# Side-chain replacements in a minibinder against an archaeal YkgJ family protein

The target is a YkgJ family cysteine cluster protein from Archaea.

Target sequence: MLSKKEIQKKLEKIYAKIPNFECKHCHECEGPIIWFKPEEIMIRDYLEKNNMQYIKWTKEEFQKNKNKCPYLKNDRCSIYPVRPIVCRLQGTTEDLPCKHNKKILLTKKQVDEIKKEYEQLLREVDGIGVIYSTKKYQ

Starting minibinder: PSLLEQFEEIFEKAPDFAHQRKFVLDILSRLFERTGENSMVFLSTLLIAVERVEDFYRGADPELVEKLERLRREIRRRMRELQ

Here is the predicted structure of the unmutated complex.
């Protein structure tokens, strides 16, 4: 069984394969996000170290906030260094496009390799059946 | 409820997170399709994960829910084959 530190190191290696691009901060891709245990470990550690709250919103709270993200503060992601994998992939691939970035930053083969490494990490962690999110149960 | 013309909030559209939701479906599908590692214990755990994602999106993304229902049925079929 992998330690929390080992899981975070493996996830960081996966993240290092995902390029950045300059976000225009339109926030149209934001909303309820799901992640799995590796991201949860990294997020919880970051929130604790920075004295930040773990936030979940109800459907009504999302609606009141125009379906933006609970971690959006001052027009920026307050957990940017530890954001879930899907938030990192947004705008870099053909199947997670951003209207403000027309470049293909990752090939289909590169995305497949990233997904394969991520799913392998999920198999190595205990609790694959646990889903985490920014949204409360309905 | 009165809705006025100027910059009135139109009903908020369902968030357009279909692309990010597709990522979750892809990961769950890959976990299922990784043959040779599909033990009964693993498939049971995966089935729970699929059902939870299905519940999370119920009422918000019917196309995703339908695909998850199909995946759930395929997982159950494989579990029956292992018995």
């Amino acid at each position: 069984m992998l330690s929390k530190k080992e899981i975070q190191k493996k996830l960081e290696k996966i993240y290092a394969k995902i390029p950045n691009f300059e976000c225009k901060h339109c926030h149209e891709c934001e909303g309820p996000i799901i992640w799995f245990k590796p991201e949860e470990i990294m997020i919880r550690d970051y929130l604790e170290k920075n004295n930040m709250q773990y936030i979940k919103w109800t459907k009504e709270e999302f609606q009141k906030n125009k379906n933006k993200c609970p971690y959006l503060k001052n027009d920026r992601c307050s957990i940017y260094p530890v954001r879930p994998i899907v938030c990192r992939l947004q705008g870099t691939t053909e199947d997670l496009p951003c209207k403000h970035n027309k470049k293909i930053l990752l090939t289909k083969k590169q995305v497949d390799e990233i997904k394969k490494e991520y799913e392998q990490l999920l198999r190595e962690v205990d609790g694959i059946g646990v889903i985490y999110s920014t949204k409360k149960y309905q | 409820p009165s809705l006025l013309e100027q910059f009135e909030e139109i009903f908020e559209k369902a968030p357009d997170f279909a692309h990010q939701r597709k990522f979750v479906l892809d990961i769950l599908s890959r976990l299922f399709e990784r043959t040779g590692e599909n033990s009964m214990v693993f498939l049971s755990t995966l089935l729970i994960a699929v059902e939870r994602v299905e519940d999370f999106y119920r009422g918000a993304d019917p196309e995703l829910v339908e695909k998850l229902e199909r995946l759930r049925r395929e997982i159950r079929r494989r579990m029956r084959e292992l018995q």

All structures and binding effects here are computed, not measured, and would need confirming by experiment.

## Mutant 1: R30K

Binder Arg30, on helix 2, forms a salt bridge with target Asp112 while lying against the like-charged target Lys115. R30K versus the starting design is equivalent in predicted binding, so the start remains the incumbent.

Lys30 gives up those contacts, resting instead on target Glu119 and making a backbone hydrogen bond with target Arg123. Binder Ile27 also reaches Glu119. The new contacts plausibly offset the lost salt bridge.

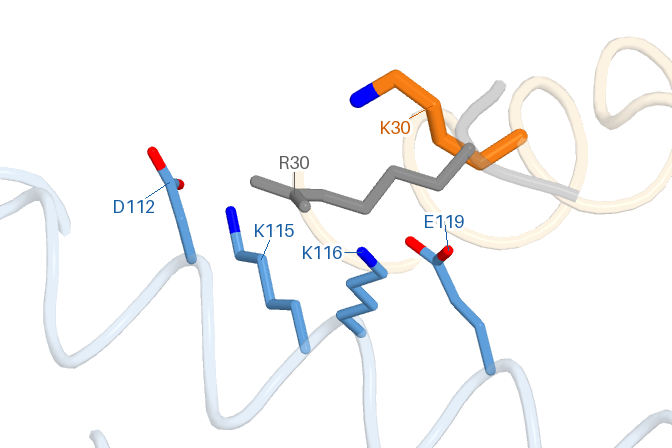
R30K with target Asp112, Lys115, Lys116 and Glu119; the old side chain is gray, the new one orange and the target's residues blue. Throughout, dashed lines are the polar contacts of just the one model drawn; only those that persist from model to model count as bonds in the text.

## Mutant 2: D16E

Binder Asp16, in the loop before helix 2, only grazes target Glu28. Against the target, the D16E form is predicted to perform better than the incumbent, and it takes over.

Glu16 now lies against Glu28, and elsewhere binder Asn38 gains a hydrogen bond to target Arg123. The extra methylene probably supplies useful reach, although two acids make an odd pair and the distant hydrogen bond may matter as much.

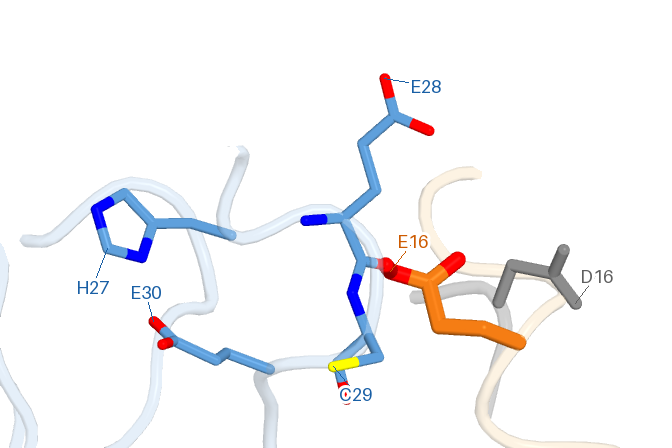
D16E beside target His27, Glu28, Cys29 and Glu30.

## Mutant 3: Q6R/F23M

Binder Gln6, on helix 1, just brushes target Lys59, while Phe23, on helix 2, sits among target Ile85, Val86, Leu89, Lys115 and Tyr118. The binder bearing Q6R/F23M is predicted to engage the target far less tightly than the incumbent does.

No reliable bound arrangement emerges. I suspect that flexible methionine fills this largely hydrophobic patch less well than a flat ring, but Arg6 could contribute.

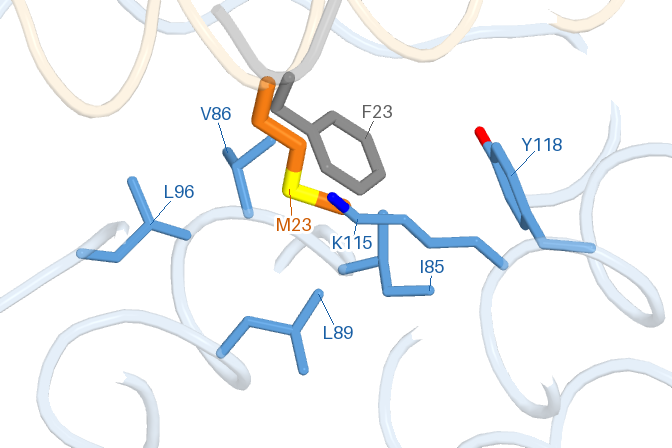
F23M among target Ile85, Val86, Leu89, Leu96, Lys115 and Tyr118.

## Mutant 4: F23Y/R30S

This pair adds a hydroxyl to binder Phe23 in its hydrophobic patch and shortens binder Arg30, the partner of target Asp112. The modelled verdict on F23Y/R30S is that it binds the target far worse.

The binder cannot be placed with confidence. Burying a hydroxyl among aliphatic side chains is usually costly, and serine cannot form a salt bridge, so either replacement could be responsible.

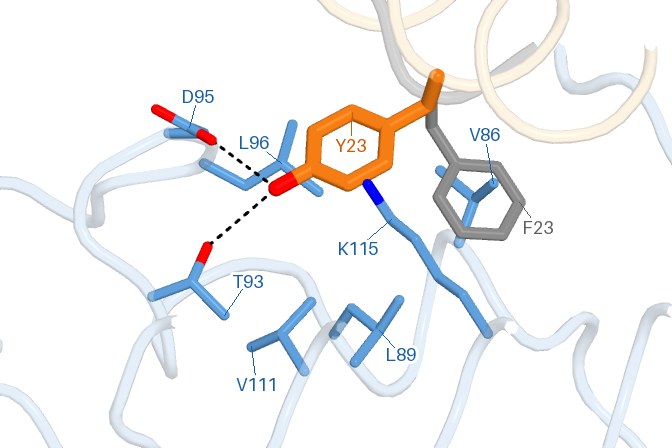
F23Y with target residues including Val86, Leu89, Asp95, Leu96 and Lys115.

## Mutant 5: L47E/R52K

Both positions are on the binder's helix 3. Leu47 has no lasting target contact, and Arg52 makes a backbone hydrogen bond with target Tyr132. With L47E/R52K, predicted binding goes up, and both replacements join D16E in the incumbent.

Lys52 keeps the hydrogen bond and adds packing against target Val130, while Glu47 stays clear of the target. The added packing is the visible explanation, though an indirect effect of the new acid is also possible.

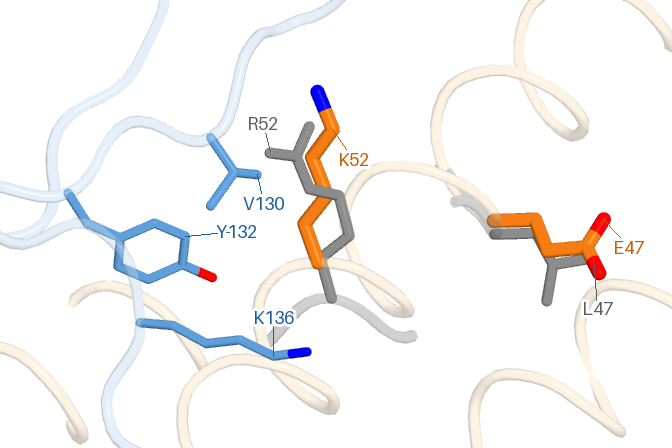
R52K and L47E, shown with target Val130, Tyr132 and Lys136.

## Mutant 6: K22Q/F23L

Binder Lys22 makes no persistent contact, whereas its neighbour Phe23 occupies the patch around target Val86 and Leu89. With K22Q/F23L, the binder's computed hold on the target loosens drastically.

There is no trustworthy complex to inspect. Three different replacements of Phe23 have now accompanied this result. None was made alone, but together they suggest that the ring's shape matters as well as its hydrophobicity.

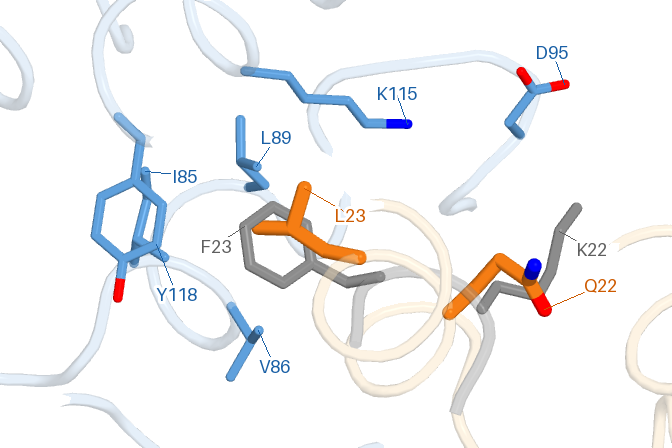
F23L and K22Q near target Ile85, Val86, Leu89, Asp95, Lys115 and Tyr118.

## Mutant 7: H19M/V24F

Binder His19, in the loop, rests on target Leu96, and Val24, on helix 2, skims target Ile34 and Phe36. H19M/V24F versus the incumbent comes out weaker in the prediction.

Met19 keeps Leu96 and adds target Gln90, while Phe24 presses on target Ile34, Phe36 and Val86. These added contacts do not explain the loss. The larger ring may crowd the interface, or histidine's polarity may be missed.

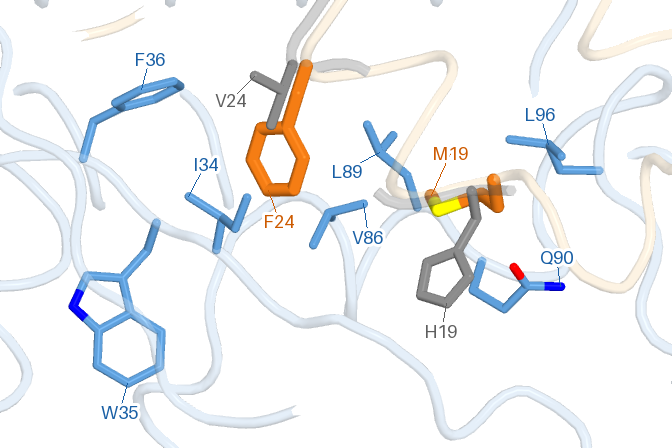
H19M and V24F with target residues including Ile34, Phe36, Val86, Gln90 and Leu96.

## Mutant 8: I27V/N38D

Binder Ile27, on helix 2, lies against target Lys115 and Tyr118, and the binder's loop residue Asn38 hydrogen-bonds to target Arg123. Against the target, the I27V/N38D form is expected to perform far worse than the incumbent.

Val27 reaches only Tyr118, and Asp38 lets go of Arg123 despite its complementary charge. Target Glu119 also switches its salt bridge from binder Arg34 to Arg30. Thinner packing and the lost hydrogen bond could both contribute.

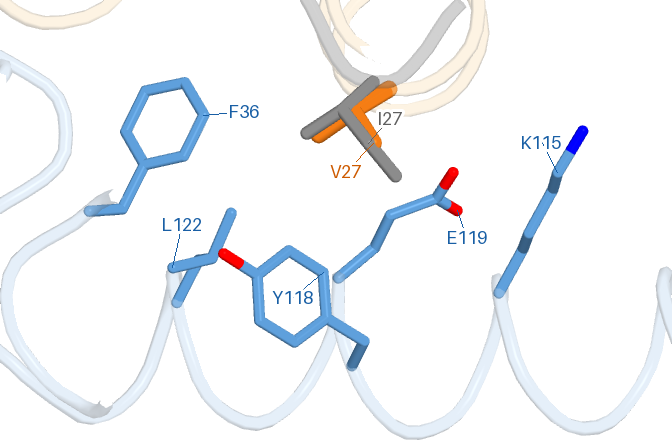
I27V facing target Phe36, Lys115, Tyr118, Glu119 and Leu122.

## Mutant 9: F56Y

Binder Phe56, on helix 3, nestles against target Pro32, Ile34 and Tyr132. In the model, the binder bearing F56Y engages the target far less tightly than the incumbent does.

Tyr56 finds no stable contact, and along the same helix binder Phe42, Thr45 and Lys52 lose packing. The hydroxyl is the only chemical difference, so its bulk or its need for a hydrogen-bond partner presumably unseats the ring.

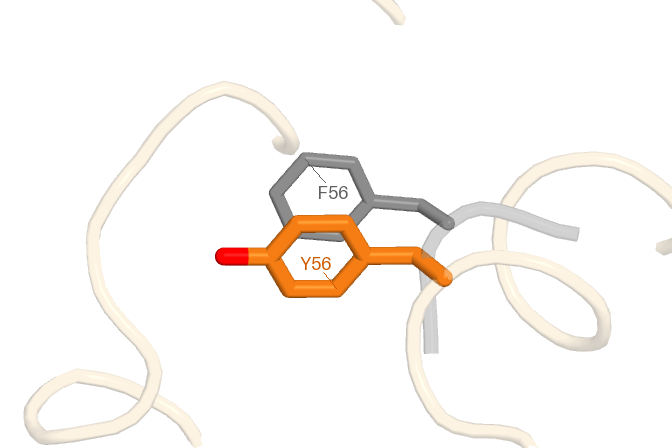
F56Y with the old binder laid onto the new pose, where no target residue is close enough to be drawn.

## Mutant 10: R30E/R58H

Binder Arg30 pairs with target Asp112, while Arg58, in the loop after helix 3, has no regular partner on the target. The story with R30E/R58H is that it is predicted to bind far worse.

No dependable docking is found. Glu30 might suit target Lys115, but it would also sit near target Asp112 and Glu119, making repulsion a reasonable guess. The effect of His58 cannot be separated out.

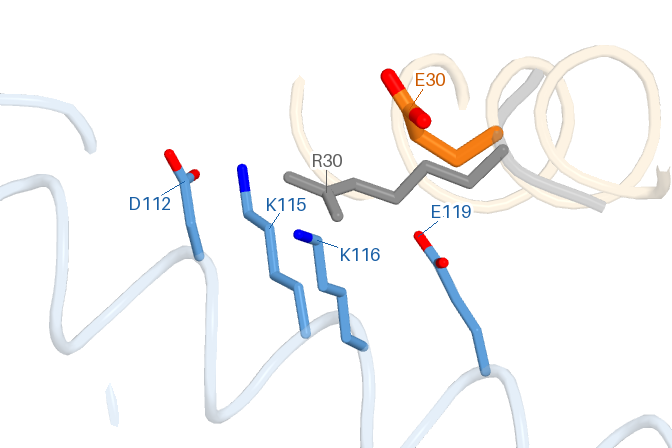
R30E with target Asp112, Lys115, Lys116 and Glu119.

## Mutant 11: K22N/K52M

Binder Lys22 lacks a consistent contact, while Lys52 leans on target Val130 and makes a backbone hydrogen bond with target Tyr132. What happens to computed binding with K22N/K52M is that it goes down.

Asn22 remains unengaged. Met52 exchanges lysine's contacts for target Ile131 and Tyr137, and binder Phe56 loses touch with Tyr132. Helix 3 seems to be less well seated after this trade.

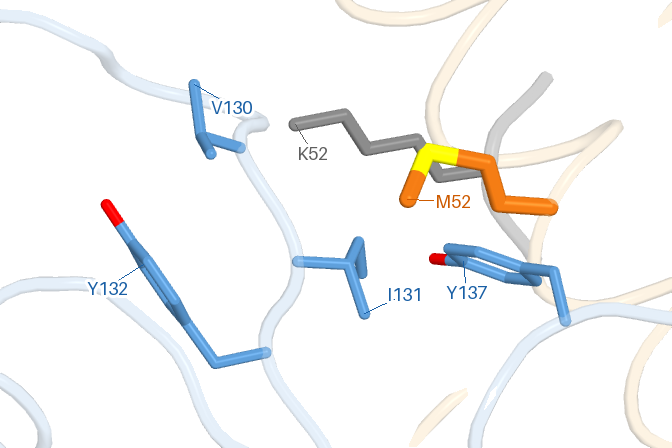
K52M beside target Val130, Ile131, Tyr132 and Tyr137.

## Mutant 12: R34N/K52Y

Binder Arg34, on helix 2, forms a salt bridge with target Glu119 and a hydrogen bond with target Gln120, close to the target's like-charged Arg123. Binder Lys52 meets target Val130 and Tyr132. With R34N/K52Y, the predicted hold on the target loosens.

Asn34 stays against Glu119, with a hydrogen bond in place of the salt bridge. Tyr52 keeps lysine's contacts and adds packing against target Tyr132 and Lys136. From this pair alone, either the lost charge or the added bulk could be the cause.

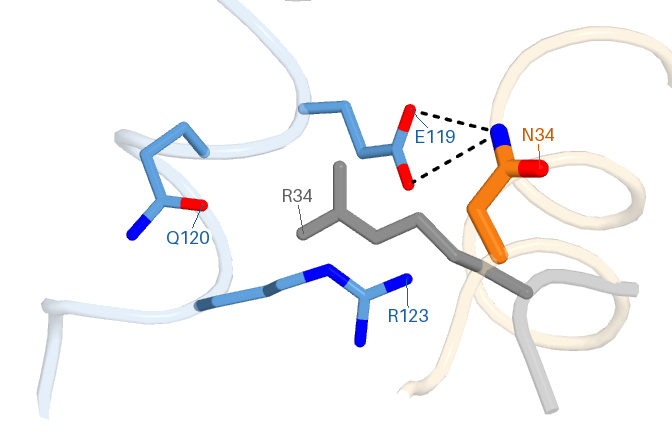
R34N with target Glu119, Gln120 and Arg123.

## Mutant 13: I27L/F56M

Binder Ile27 contacts target Lys115 and Tyr118, and Phe56 contacts target Pro32, Ile34 and Tyr132. Against the target, the modelled I27L/F56M form performs far worse than the incumbent.

The binder moves, bringing helix 1 against target Val130 and Ile131. Leu27 touches target Phe36, Tyr118, Glu119 and Leu122, but Met56 settles on nothing. Given mutant 9, losing Phe56 is the likelier cause, though leucine's different branching may encourage the move.

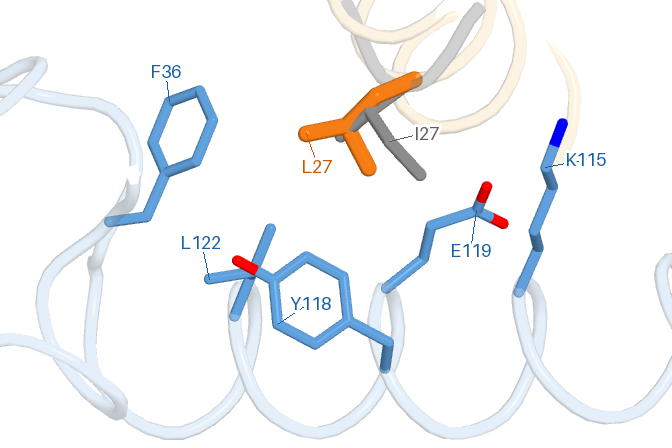
I27L among target Phe36, Lys115, Tyr118, Glu119 and Leu122.

## Mutant 14: R34N

Binder Arg34, the partner of target Glu119 and Gln120, is now replaced alone. The binder bearing R34N is predicted to engage the target about as tightly as the incumbent, which stays in place.

Asn34 hydrogen-bonds to Glu119 and makes a backbone hydrogen bond with target Arg123, while some helix 3 contacts rearrange. Relief of the repulsion from Arg123 may compensate for the salt bridge. This also points to K52Y as the liability in mutant 12, at least alongside Asn34.

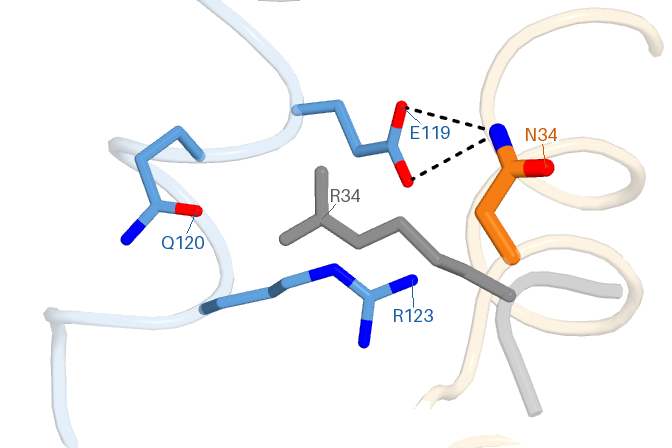
R34N beside target Glu119, Gln120 and Arg123.

## Mutant 15: R30Y/R58Y

Tyrosines replace binder Arg30, which meets target Asp112 and Lys115, and binder Arg58, which has no settled contact. The upshot for R30Y/R58Y is far worse predicted binding.

The complex is too uncertain to read contacts from. Losing the positive charge at position 30 would fit mutants 4 and 10 and the tolerance of lysine. However, Arg58 also changed in mutant 10 and may matter more than its contacts suggest.

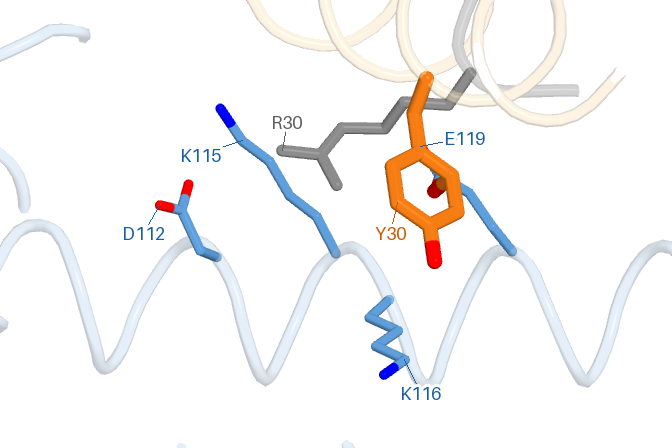
R30Y near target Asp112, Lys115, Lys116 and Glu119.

## Mutant 16: R30W/T45E

Binder Arg30 bridges to target Asp112, and Thr45, on helix 3, sits against target Gly127 and Ile128. With R30W/T45E, computed binding falls steeply.

Trp30 lies across target Asp112, Lys115 and Lys116 but offers no salt bridge. Glu45 retains Ile128 while bringing its negative charge close to target Asp126. Removing an attraction and adding a repulsion probably outweighs whatever the large ring provides.

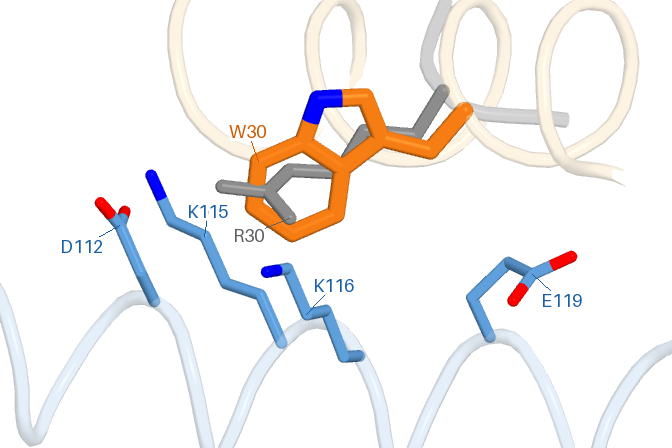
R30W with target Asp112, Lys115, Lys116 and Glu119.

## Mutant 17: L46I/F56K

On the binder's helix 3, Leu46 touches target Ile128, and Phe56 covers target Pro32, Ile34 and Tyr132. With L46I/F56K, the modelled hold on the target loosens greatly.

Neither new side chain keeps a contact. The binder shifts, and its Phe42 leaves target Arg123 and Ile128. A charged lysine is probably a poor substitute for a ring on this nonpolar surface, although beta-branched Ile46 may add to the damage.

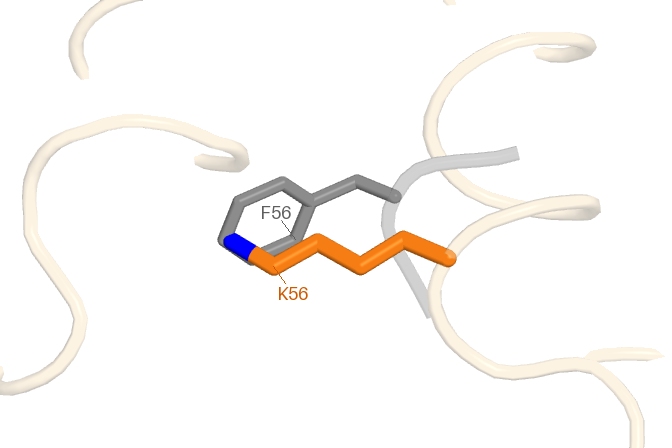
F56K with the old binder overlaid on the new pose and no target residue near enough to draw.

## Mutant 18: M40I/D61E

Neither binder Met40, on helix 3, nor Asp61, in the following loop, has a sustained contact with the target. Against the target, the M40I/D61E form is predicted to perform far better than the incumbent, and both replacements are carried forward.

Ile40 rests against target Asp126, and Glu61 forms a salt bridge with target Lys59. The binder resettles, with its Glu16 also pairing with Lys59 and its Phe11 reaching target Ile34. Some contacts are given up, including the bridge from binder Arg34 to target Glu119.

The longer acid may help secure Lys59 while isoleucine seats the other end of helix 3, but neither replacement can be credited alone.

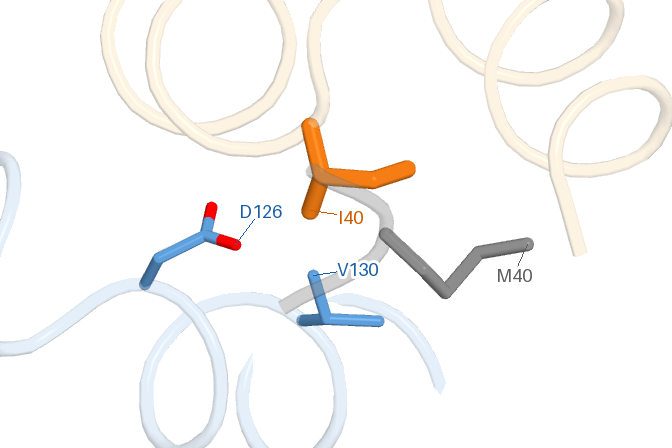
M40I with target Asp126 and Val130, the old binder laid onto the new pose.

## Mutant 19: I27Y/F56Y

Binder Ile27 still lies against target Lys115 and Tyr118. Phe56 now sits among target Pro32, Thr58, Lys59 and Phe62, with a backbone-to-backbone hydrogen bond to Lys59. I27Y/F56Y versus the incumbent is weaker in predicted binding.

Both tyrosines preserve those contacts. However, binder Phe23 slides from target Ile85 and Val86 toward Asp95 and Leu96, and binder Glu16 loses its packing against Lys59. The bulkier Tyr27 may displace Phe23, one helical turn away, though mutant 9 gives reason to suspect Tyr56 too.

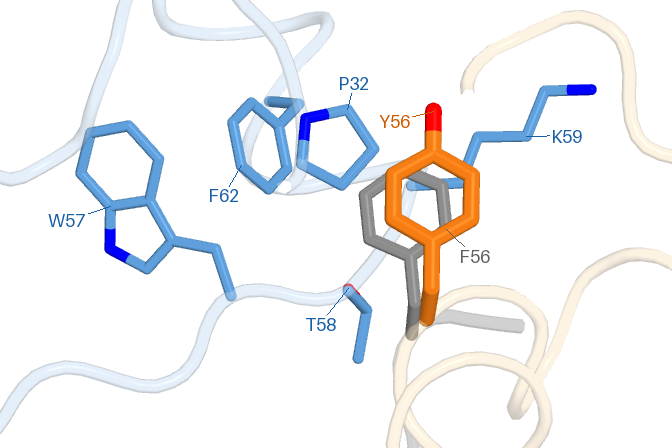
F56Y among target Pro32, Trp57, Thr58, Lys59 and Phe62.

## The resulting design

The best design is mutant 18, which carries D16E/M40I/L47E/R52K/D61E. It is predicted to bind far better than the start, and its interface is modelled with confidence.

Final sequence: PSLLEQFEEIFEKAPEFAHQRKFVLDILSRLFERTGENSIVFLSTLEIAVEKVEDFYRGAEPELVEKLERLRREIRRRMRELQ

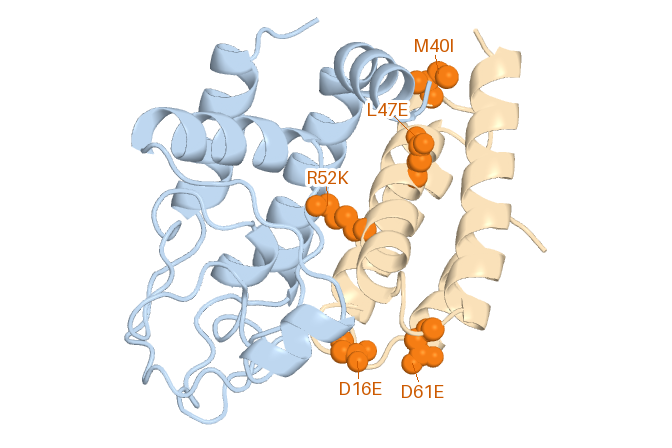
The whole final complex, with the target pale blue, the binder pale orange and side chains that differ from the start as orange spheres.

## What this target wants from a binder

The predictions favor two phenylalanine anchors on the binder. Phe23 covers target Ile85, Val86 and Leu89, supported by binder Ile27 against target Lys115 and Tyr118. Phe56 fits beside target Pro32 and Phe62. Every mutant altering one of these three positions fared worse, although only F56Y was tested alone.

Around the anchors, they favor complementary charges: binder Asp26 facing target Lys115, arginine or lysine at binder position 30, and glutamates at 16 and 61 converging on target Lys59. Binder position 34 accepts asparagine in the earlier pose. On helix 3, Lys52 and Ile40 are favored, with the caveat that they arrived together with Glu47 and Glu61, respectively.

The predictions argue against hydroxyls, charges or nonaromatic chains at the anchors and, less directly, against losing the positive charge at binder position 30 or placing an acid near target Asp126. Larger side chains that touch more of the target do not reliably help. Modest replacements just outside the interface deserve attention, since the largest predicted gain came from two positions that had no steady contact beforehand.